# Side-chain preferences of a nanobody designed against a VapC family toxin

Target, a type II toxin-antitoxin system VapC family toxin from a Gemmatimonadota bacterium: MYLLDTGVVFELRRPEPHPSVVRWIIEAPSDQLFLSAATMGEIQAGIENVRDWDPRSATELEVWLEAVIESGAVLPMDAECFREYARIQHRRPRGVSSVAMIAAAARVHQLTVVTRDGQDFRRLGVACVNPFGL

Starting nanobody (VHH): QVQLVESGGGLVQPGGSLRLSCVDSRSIIRLHHSNWYRQAPGKERELVAALTKFGLTFYADSVKGRFTISRDNAKNTVYLQMRDLKPEDTAVYYCNLREYDDPDDNPWGQGTQVTVSS

Modelled complex:
């Protein structure tokens, strides 16, 4: 089962996304694809930046994000996820880390992270796959 | 039991339009991909349009700008609106939700024939 990182979601939203990423997502079984609640937060932060100069585009993005949430694919950060987040963040740079939240969810649910750059996740003991091809 | 029923095909002149429908008896289309494929005689089945479970759409280059995929969750129906049809669009059209890893758990339906001829 797979957990998309935020970078893959942003790639899929581009006007002309990388063909290998598109193929990977379309060919993956739908019941095996998940998103992190941390990714929802990162997307909303981007929407607030857009709202500062284009409120209509921000509203359109929120409609899309609500549809993503309604798909049932978004995993919550529960107590076990935050306990694992704290273990990951021990002796690391201070502040909120979406990478660490995604890694925590992947550890708790035993998911493979789909990411362009798996190095950070592999250092955290998380299995990865790169959909950007070979 | 998975059952998808395609309809709305027919004979149309070049430049014409058709809207294909795909009805899912299980009311689960919002949870899955909703993809349209086509197969011309003697050719391999090819992806035409995808609507991913994340609400994003993708199209084959040969149909981009002419075809539009959409869905109506209340009617459990996926649509393929085809405009500016060309003879090379002649094929049997299939929908599939790509639910599970095992191909036998994602069986193909009968499809709907689209024929574009002058």
């Amino acid at each position: 089962m797979y957990l998309l990182d935020t970078g893959v979601v942003f790639e899929l939203r581009r006007p002309e996304p990388h063909p290998s990423v598109v193929r990977w997502i379309i060919e993956a079984p739908s019941d095996q694809l998940f998103l992190s609640a941390a990714t929802m937060g990162e997307i909303q932060a981007g929407i607030e930046n857009v709202r500062d100069w284009d409120p209509r585009s921000a509203t359109e993005l929120e409609v899309w994000l609500e549809a993503v949430i309604e798909s049932g694919a978004v995993l919550p950060m529960d107590a076990e996820c935050f306990r694992e987040y704290a273990r990951i963040q021990h002796r690391r740079p201070r502040g909120v880390s979406s990478v660490a939240m995604i890694a925590a969810a992947a550890r708790v649910h035993q998911l493979t992270v789909v990411t362009r750059d798996g190095q950070d996740f592999r250092r955290l003991g998380v299995a990865c796959v790169n959909p950007f091809g070979l | 039991q998975v059952q998808l029923v395609e309809s709305g095909g027919g004979l149309v002149q070049p430049g014409g339009s058709l809207r294909l429908s795909c009805v899912d008896s299980r009311s689960i289309i919002r949870l899955h991909h909703s993809n349209w494929y086509r197969q011309a005689p003697g050719k391999e089945r090819e992806l035409v349009a995808a609507l991913t479970k994340f609400g994003l759409t993708f199209y084959a280059d040969s149909v981009k700008g002419r075809f539009t995929i959409s869905r109506d969750n209340a009617k459990n129906t996926v649509y393929l609106q085809m405009r500016d049809l060309k003879p090379e669009d002649t094929a049997v059209y299939y929908c599939n939700l790509r639910e599970y890893d095992d191909p036998d758990d994602n069986p193909w339906g009968q499809g709907t024939q689209v024929t574009v001829s002058s």

The site comprised helical target residues, including Leu12, Val22, Ile25, Ile26, Trp64 and Val68, the strand residue Leu4, and a loop running from Ala28 to Leu35. The nanobody's CDR2 lay against the hydrophobic residues, while CDR1 and CDR3 hydrogen-bonded to the loop. Numbering is sequential along each chain and follows no antibody scheme.

All structures and binding effects came from a prediction model and are presumably reasonable estimates, but none was measured. Each mutant was compared with the baseline, the best design up to that point.

## The CDR2 face and nearby contacts

Phe58Ser replaced a CDR2 ring that rested on target Val22 and Ile26. Compared with the baseline, the mutant was predicted to have reduced affinity. Serine only grazed those residues. Binder Leu56 gained target Val22 but lost Leu12, binder Leu47 left target Ile26, and binder Lys53 lost a hydrogen bond. A small polar side chain probably left this hydrophobic patch poorly covered.

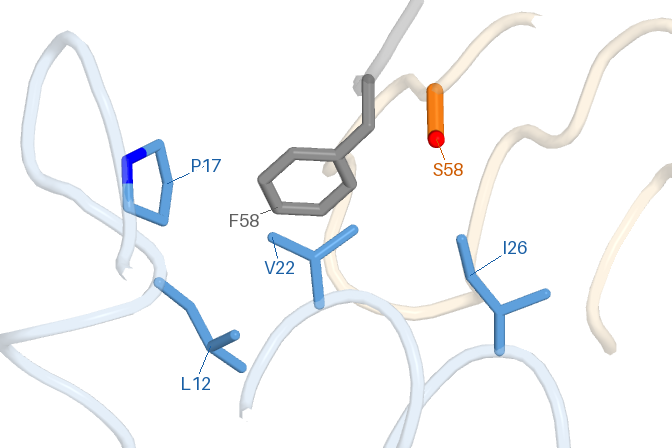
Phe58Ser is shown with target Leu12, Pro17, Val22 and Ile26, with the old side chain gray, the new one orange and target residues blue. Throughout, dashed lines are the polar contacts of just the one model drawn; the text follows the consensus of the predictions, so the two can differ.

Phe54Ser was paired with Tyr100Phe in CDR3. Phe54 had sat among target Leu4, Leu33, Leu35, Val68 and Ala73, its backbone hydrogen-bonded to Trp64, while Tyr100 had touched target Asp31. The modelled grip loosened greatly, and no reliable binding arrangement emerged. Emptying the hydrophobic pocket seemed the likelier cause, although the two mutations were not separated.

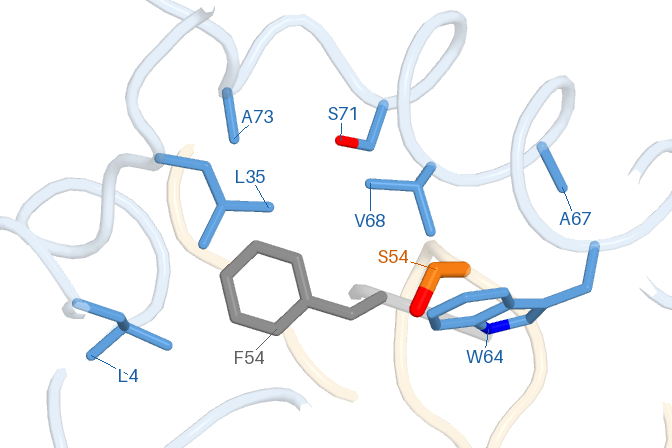
Phe54Ser, laid onto the earlier design's pose, is shown with target Leu4, Leu35, Trp64, Val68 and Ala73.

Phe54Leu put a branched aliphatic side chain in place of the same pocket-filling ring. The model indicated that binding would probably be improved, and this mutant became the baseline. Leucine lay against target Ile25 and Leu35 and kept the backbone bond to Trp64, while binder Lys53 gained contact with target Ala73. The pocket evidently accepted either hydrocarbon, but leucine's narrower set of contacts did not explain its advantage.

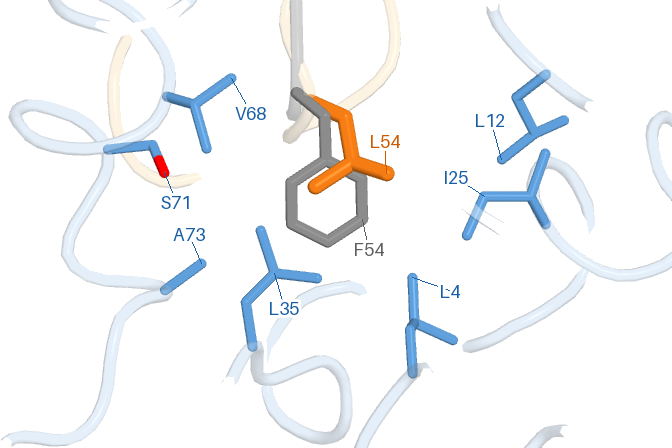
Phe54Leu is shown with target Leu4, Ile25, Leu35, Val68 and Ala73.

Leu54Asn exchanged that leucine, lodged against target Ile25 and Leu35, for an amide of similar size. For predicted binding, the mutation was strongly detrimental, and the nanobody could not be placed with confidence. This single change pointed to polarity as the problem, since burying an amide costs hydrogen bonds to water that a hydrocarbon pocket cannot replace.

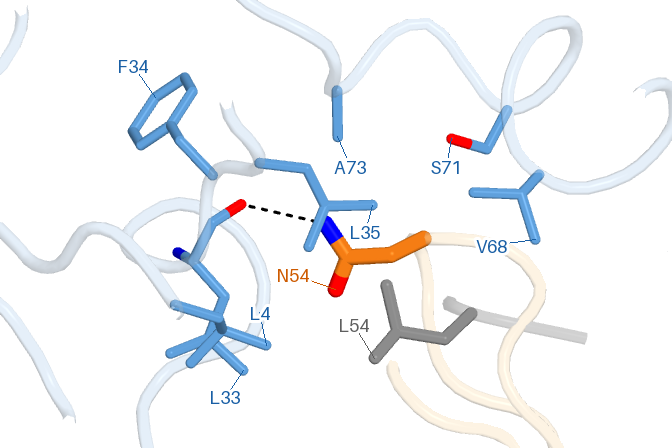
Leu54Asn is shown with target Leu4, Leu33, Leu35 and Val68.

Thr52Tyr and Lys53His altered adjacent CDR2 residues. Thr52 had only skimmed target Ile25 and Ile26, whereas Lys53 had hydrogen-bonded to the backbone of target Ser30 and Leu33 and lain against Ser30 and Ala73. With both installed, the nanobody was expected to be a far inferior binder, and its position became uncertain. Tyrosine may have crowded the target helix, or histidine may have fallen short of the loop backbone.

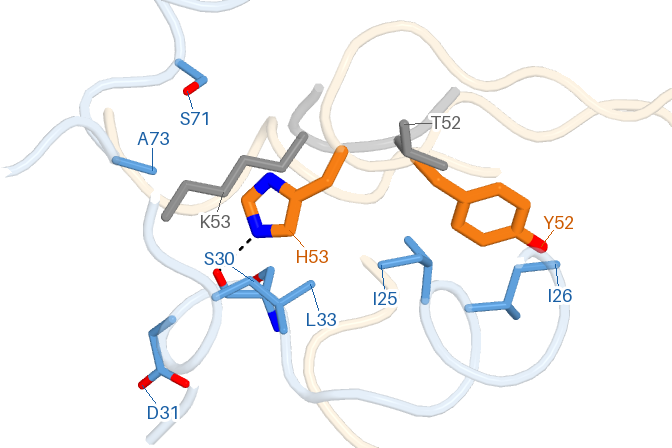
Thr52Tyr and Lys53His are shown with target Ile25, Ile26, Ser30, Leu33 and Ala73.

Lys53Glu reversed the charge of the side chain that had bonded to the backbone of target Ser30 and Leu33. It was predicted to reduce affinity sharply, and no dependable complex was obtained. Lysine can donate hydrogen bonds to backbone carbonyls and a glutamate carboxylate cannot, so the position probably needed a long donor.

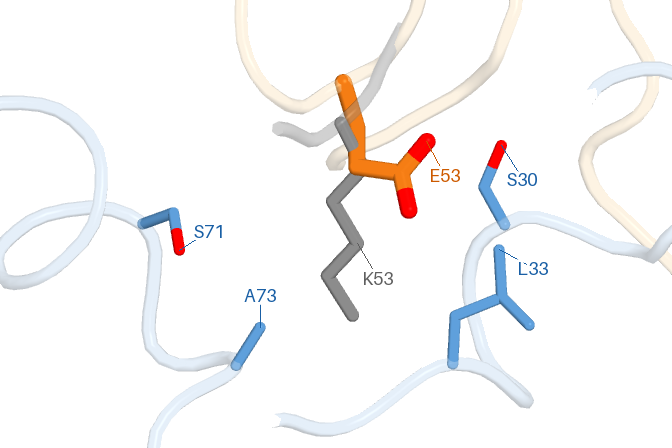
Lys53Glu is shown with target Ser30, Leu33, Ser71 and Ala73.

## The target loop and its flanking helices

Gly55Asn in CDR2 accompanied Arg98Tyr in CDR3. Gly55 had brushed target Trp64. Arg98 had hydrogen-bonded to the backbone of target Glu27, rested on Pro29 and bonded to Ser30 through its own main chain. The computed grip loosened markedly. Asn55 touched target Ala67, and Tyr98 lay along target Glu27, Ala28 and Pro29 without arginine's hydrogen bonds. Binder Glu99 lost its main-chain bonds to target Ser30 and Asp31 and sat near the like charge of Asp31, which binder Tyr100 no longer touched. The new packing apparently failed to offset the disrupted loop pairing, though neither mutation could be blamed alone.

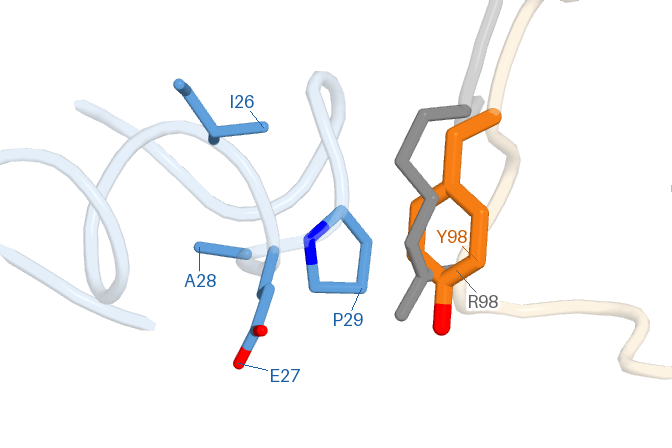
Arg98Tyr is shown with target Ile26, Glu27, Ala28 and Pro29.

Leu54Tyr was combined with Asp101Thr in CDR3. Leu54 had occupied the pocket at target Ile25 and Leu35, and Asp101 had leaned on target Pro29. The calculation suggested that binding would be severely compromised, and it gave no trustworthy placement. Because phenylalanine had fitted the pocket, tyrosine's added hydroxyl was a plausible cause, but Asp101Thr may have contributed.

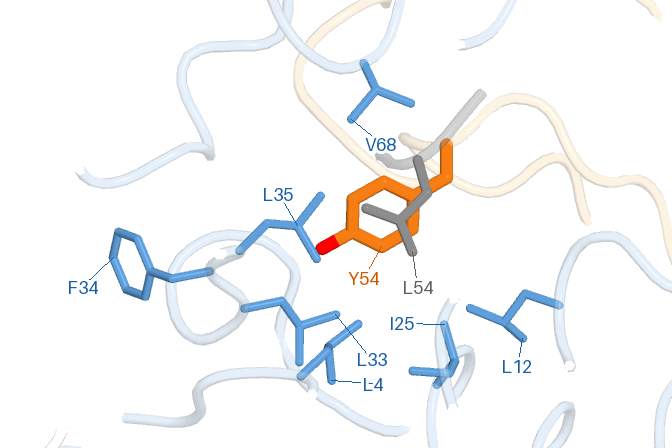
Leu54Tyr is shown with target Leu4, Ile25, Leu33, Leu35 and Val68.

Leu31Ile in CDR1 and Phe58Leu in CDR2 changed residues that had contacted target Ser71 and the Val22–Ile26 patch, respectively. As far as modelled binding went, the pair was highly detrimental, leaving the arrangement of the complex unresolved. Together with Phe58Ser, this hinted that the patch needed a broad ring, although isoleucine's branching could also have disturbed CDR1.

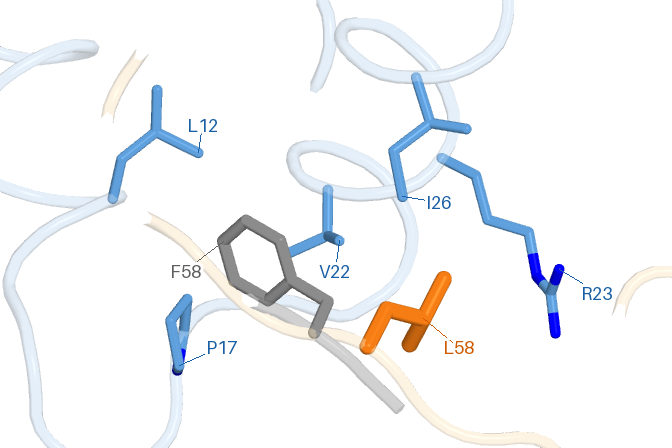
Phe58Leu is shown with target Leu12, Pro17, Val22 and Ile26.

Leu31Lys was made with Glu99Ile. Leu31 had rested on target Ser71, and Glu99 had paired its main chain with that of target Ser30 and Asp31. With these installed, the nanobody was predicted to be a superior binder, and it became the baseline. Lys31 made only glancing contact with target Ser30 and Ser71. Ile99 kept the main-chain bonds and added side-chain contact with target Asp31, while binder His32 and Tyr100 lost their packing on the loop. Removing a negative charge beside target Asp31 may have helped, but the effect of Lys31 was not isolated.

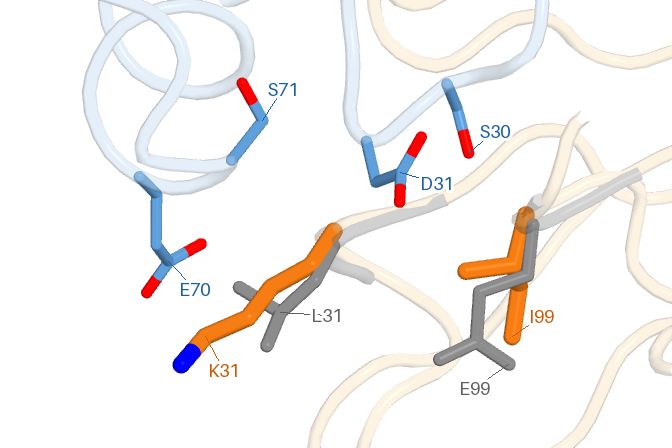
Glu99Ile and Leu31Lys are shown with target Ser30, Asp31, Glu70 and Ser71.

Lys53Phe, Tyr100Leu and Asp101Tyr were introduced together. Lys53 had bonded to the backbone of target Ser30 and Leu33, Tyr100 had lain just within reach of target Pro29 and Asp31, and Asp101 had touched Pro29. The mutant was predicted to have much lower affinity. Phe53 met target Leu4, Leu33 and Ala73, Leu100 remained peripheral, Tyr101 touched target Gln32, and binder Leu54 reached target Val68. However, lysine's hydrogen bonds were gone, Ile99 lost its main-chain pairing, and Arg98 left target Pro29. Extra hydrophobic contact again seemed a poor substitute for bonds to the loop.

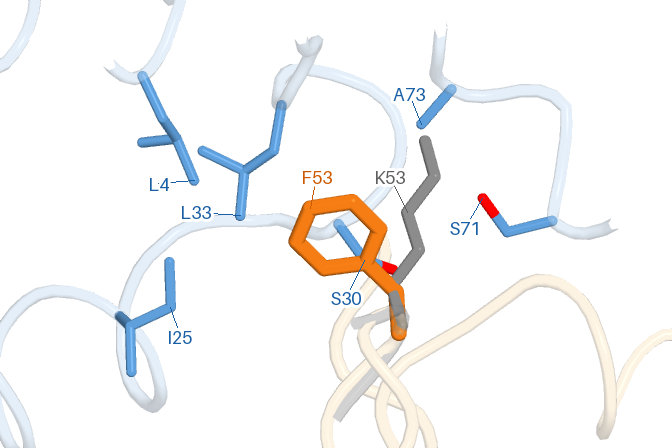
Lys53Phe is shown with target Leu4, Ser30, Leu33 and Ala73.

Leu56Asp in CDR2 was paired with Ile99Ser. Leu56 had covered target Leu12 and Trp64, and Ile99 had lain against target Asp31 while pairing with the loop backbone. The predicted grip loosened drastically, and no convincing complex formed. A carboxylate against hydrophobic side chains was probably costly, and serine may have supported the loop pairing less well.

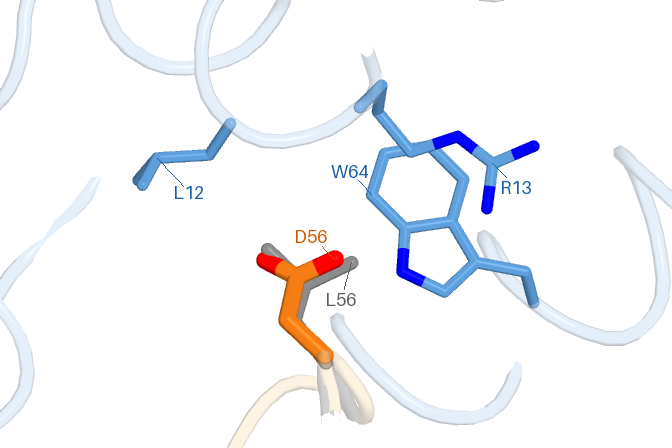
Leu56Asp, laid onto the earlier design's pose, is shown with target Leu12, Arg13 and Trp64.

## The pocket and the interface rim

Leu54Phe was combined with Asp101Glu and Asn106Asp in CDR3. Leu54 had touched target Leu35 and bonded to Trp64 through its backbone, Asp101 had rested on target Pro29, and Asn106 had made no stable contact. The model indicated that binding would probably be improved, and all three mutations entered the baseline. Phe54 regained target Leu4, Leu33, Val68 and Ala73, the longer Glu101 hydrogen-bonded to target Gln32, and Asp106 stayed clear of the target. Target Ala28 gained contact with binder Arg98 but lost its bond to binder His33. Fuller packing and the new hydrogen bond were both plausible contributors. Since leucine had earlier outperformed phenylalanine, the ring itself could not be credited.

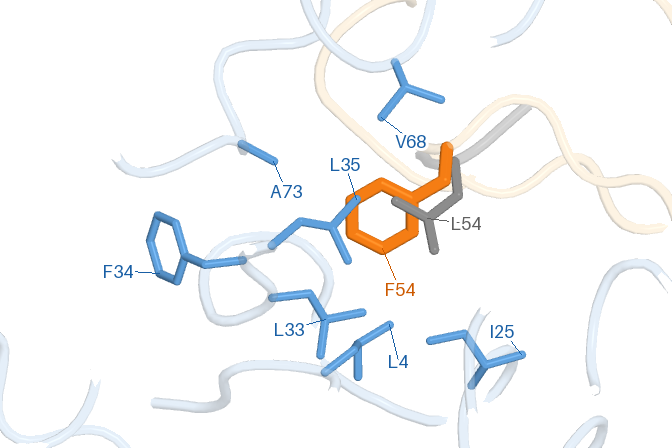
Leu54Phe is shown with target Leu4, Leu33, Leu35, Val68 and Ala73.

Asn35Asp placed a charge on a CDR1 residue that had only grazed target Ile26. For computed binding, it was strongly detrimental. Asp35 made no lasting target contact, and binder Leu47 lost target Ile26. Backbone hydrogen bonds also shifted, with binder His33 moving from target Ile25 to Ala28 and binder Arg98 from target Glu27 to Ile26. A partly buried charge may have unsettled its neighbors, though the contacts did not fully explain so large a loss.

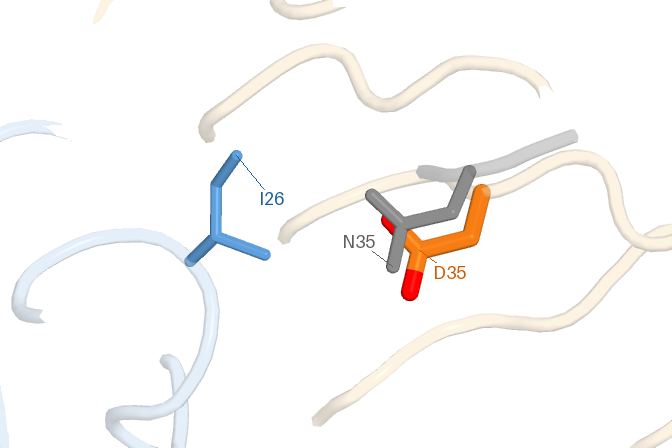
Asn35Asp is shown with target Ile26.

Arg30Gly removed a CDR1 side chain that had hydrogen-bonded to the backbone of target Glu70. With glycine installed, the nanobody was expected to be a roughly equivalent binder, and the baseline was kept. Gly30 merely brushed target Ser71. The lost bond probably lay at the rim, where water could replace it.

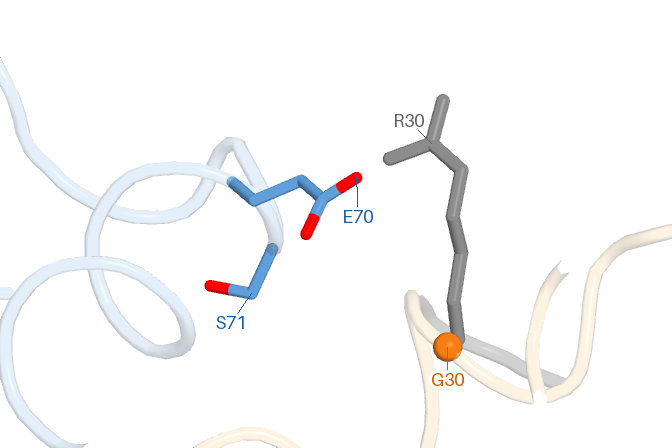
Arg30Gly is shown with target Glu70 and Ser71.

## The resulting interface

The best design carried Leu31Lys, Glu99Ile, Asp101Glu and Asn106Asp, with position 54 back at phenylalanine. It had a confidently modelled interface and was predicted to bind far better than the starting nanobody.

Best design: QVQLVESGGGLVQPGGSLRLSCVDSRSIIRKHHSNWYRQAPGKERELVAALTKFGLTFYADSVKGRFTISRDNAKNTVYLQMRDLKPEDTAVYYCNLRIYEDPDDDPWGQGTQVTVSS

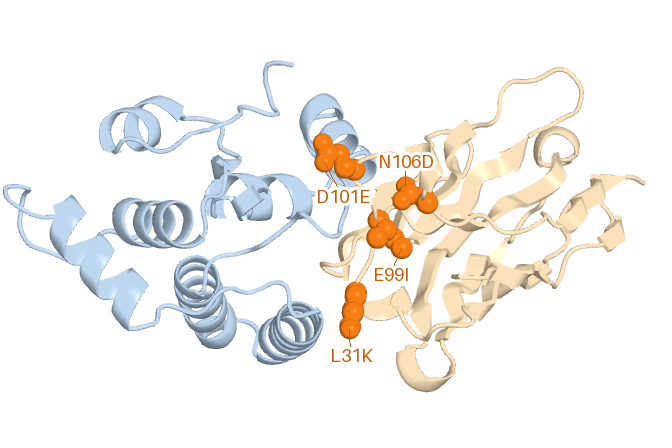
The whole final complex is shown with the target pale blue, the binder pale orange and side chains that differ from the start as orange spheres.

The predictions favored hydrophobic coverage by CDR2: phenylalanine or leucine at binder position 54 in the pocket around target Leu35, Leu56 over target Leu12 and Trp64, and Phe58 over target Val22 and Ile26. They also favored hydrogen bonds to the target loop, supplied by the long donors Lys53 and Arg98, by His33, and by the main chain of binder residues 98 and 99. With less certainty, they supported a nonpolar Ile99 beside target Asp31 and a Glu101 able to reach target Gln32. Binder Arg30 appeared dispensable.

The predictions argued against polar groups at binder positions 54 and 56, smaller side chains at 58, acidic residues at 35 or 53, and any added bulk that came at the cost of hydrogen bonds to the target loop.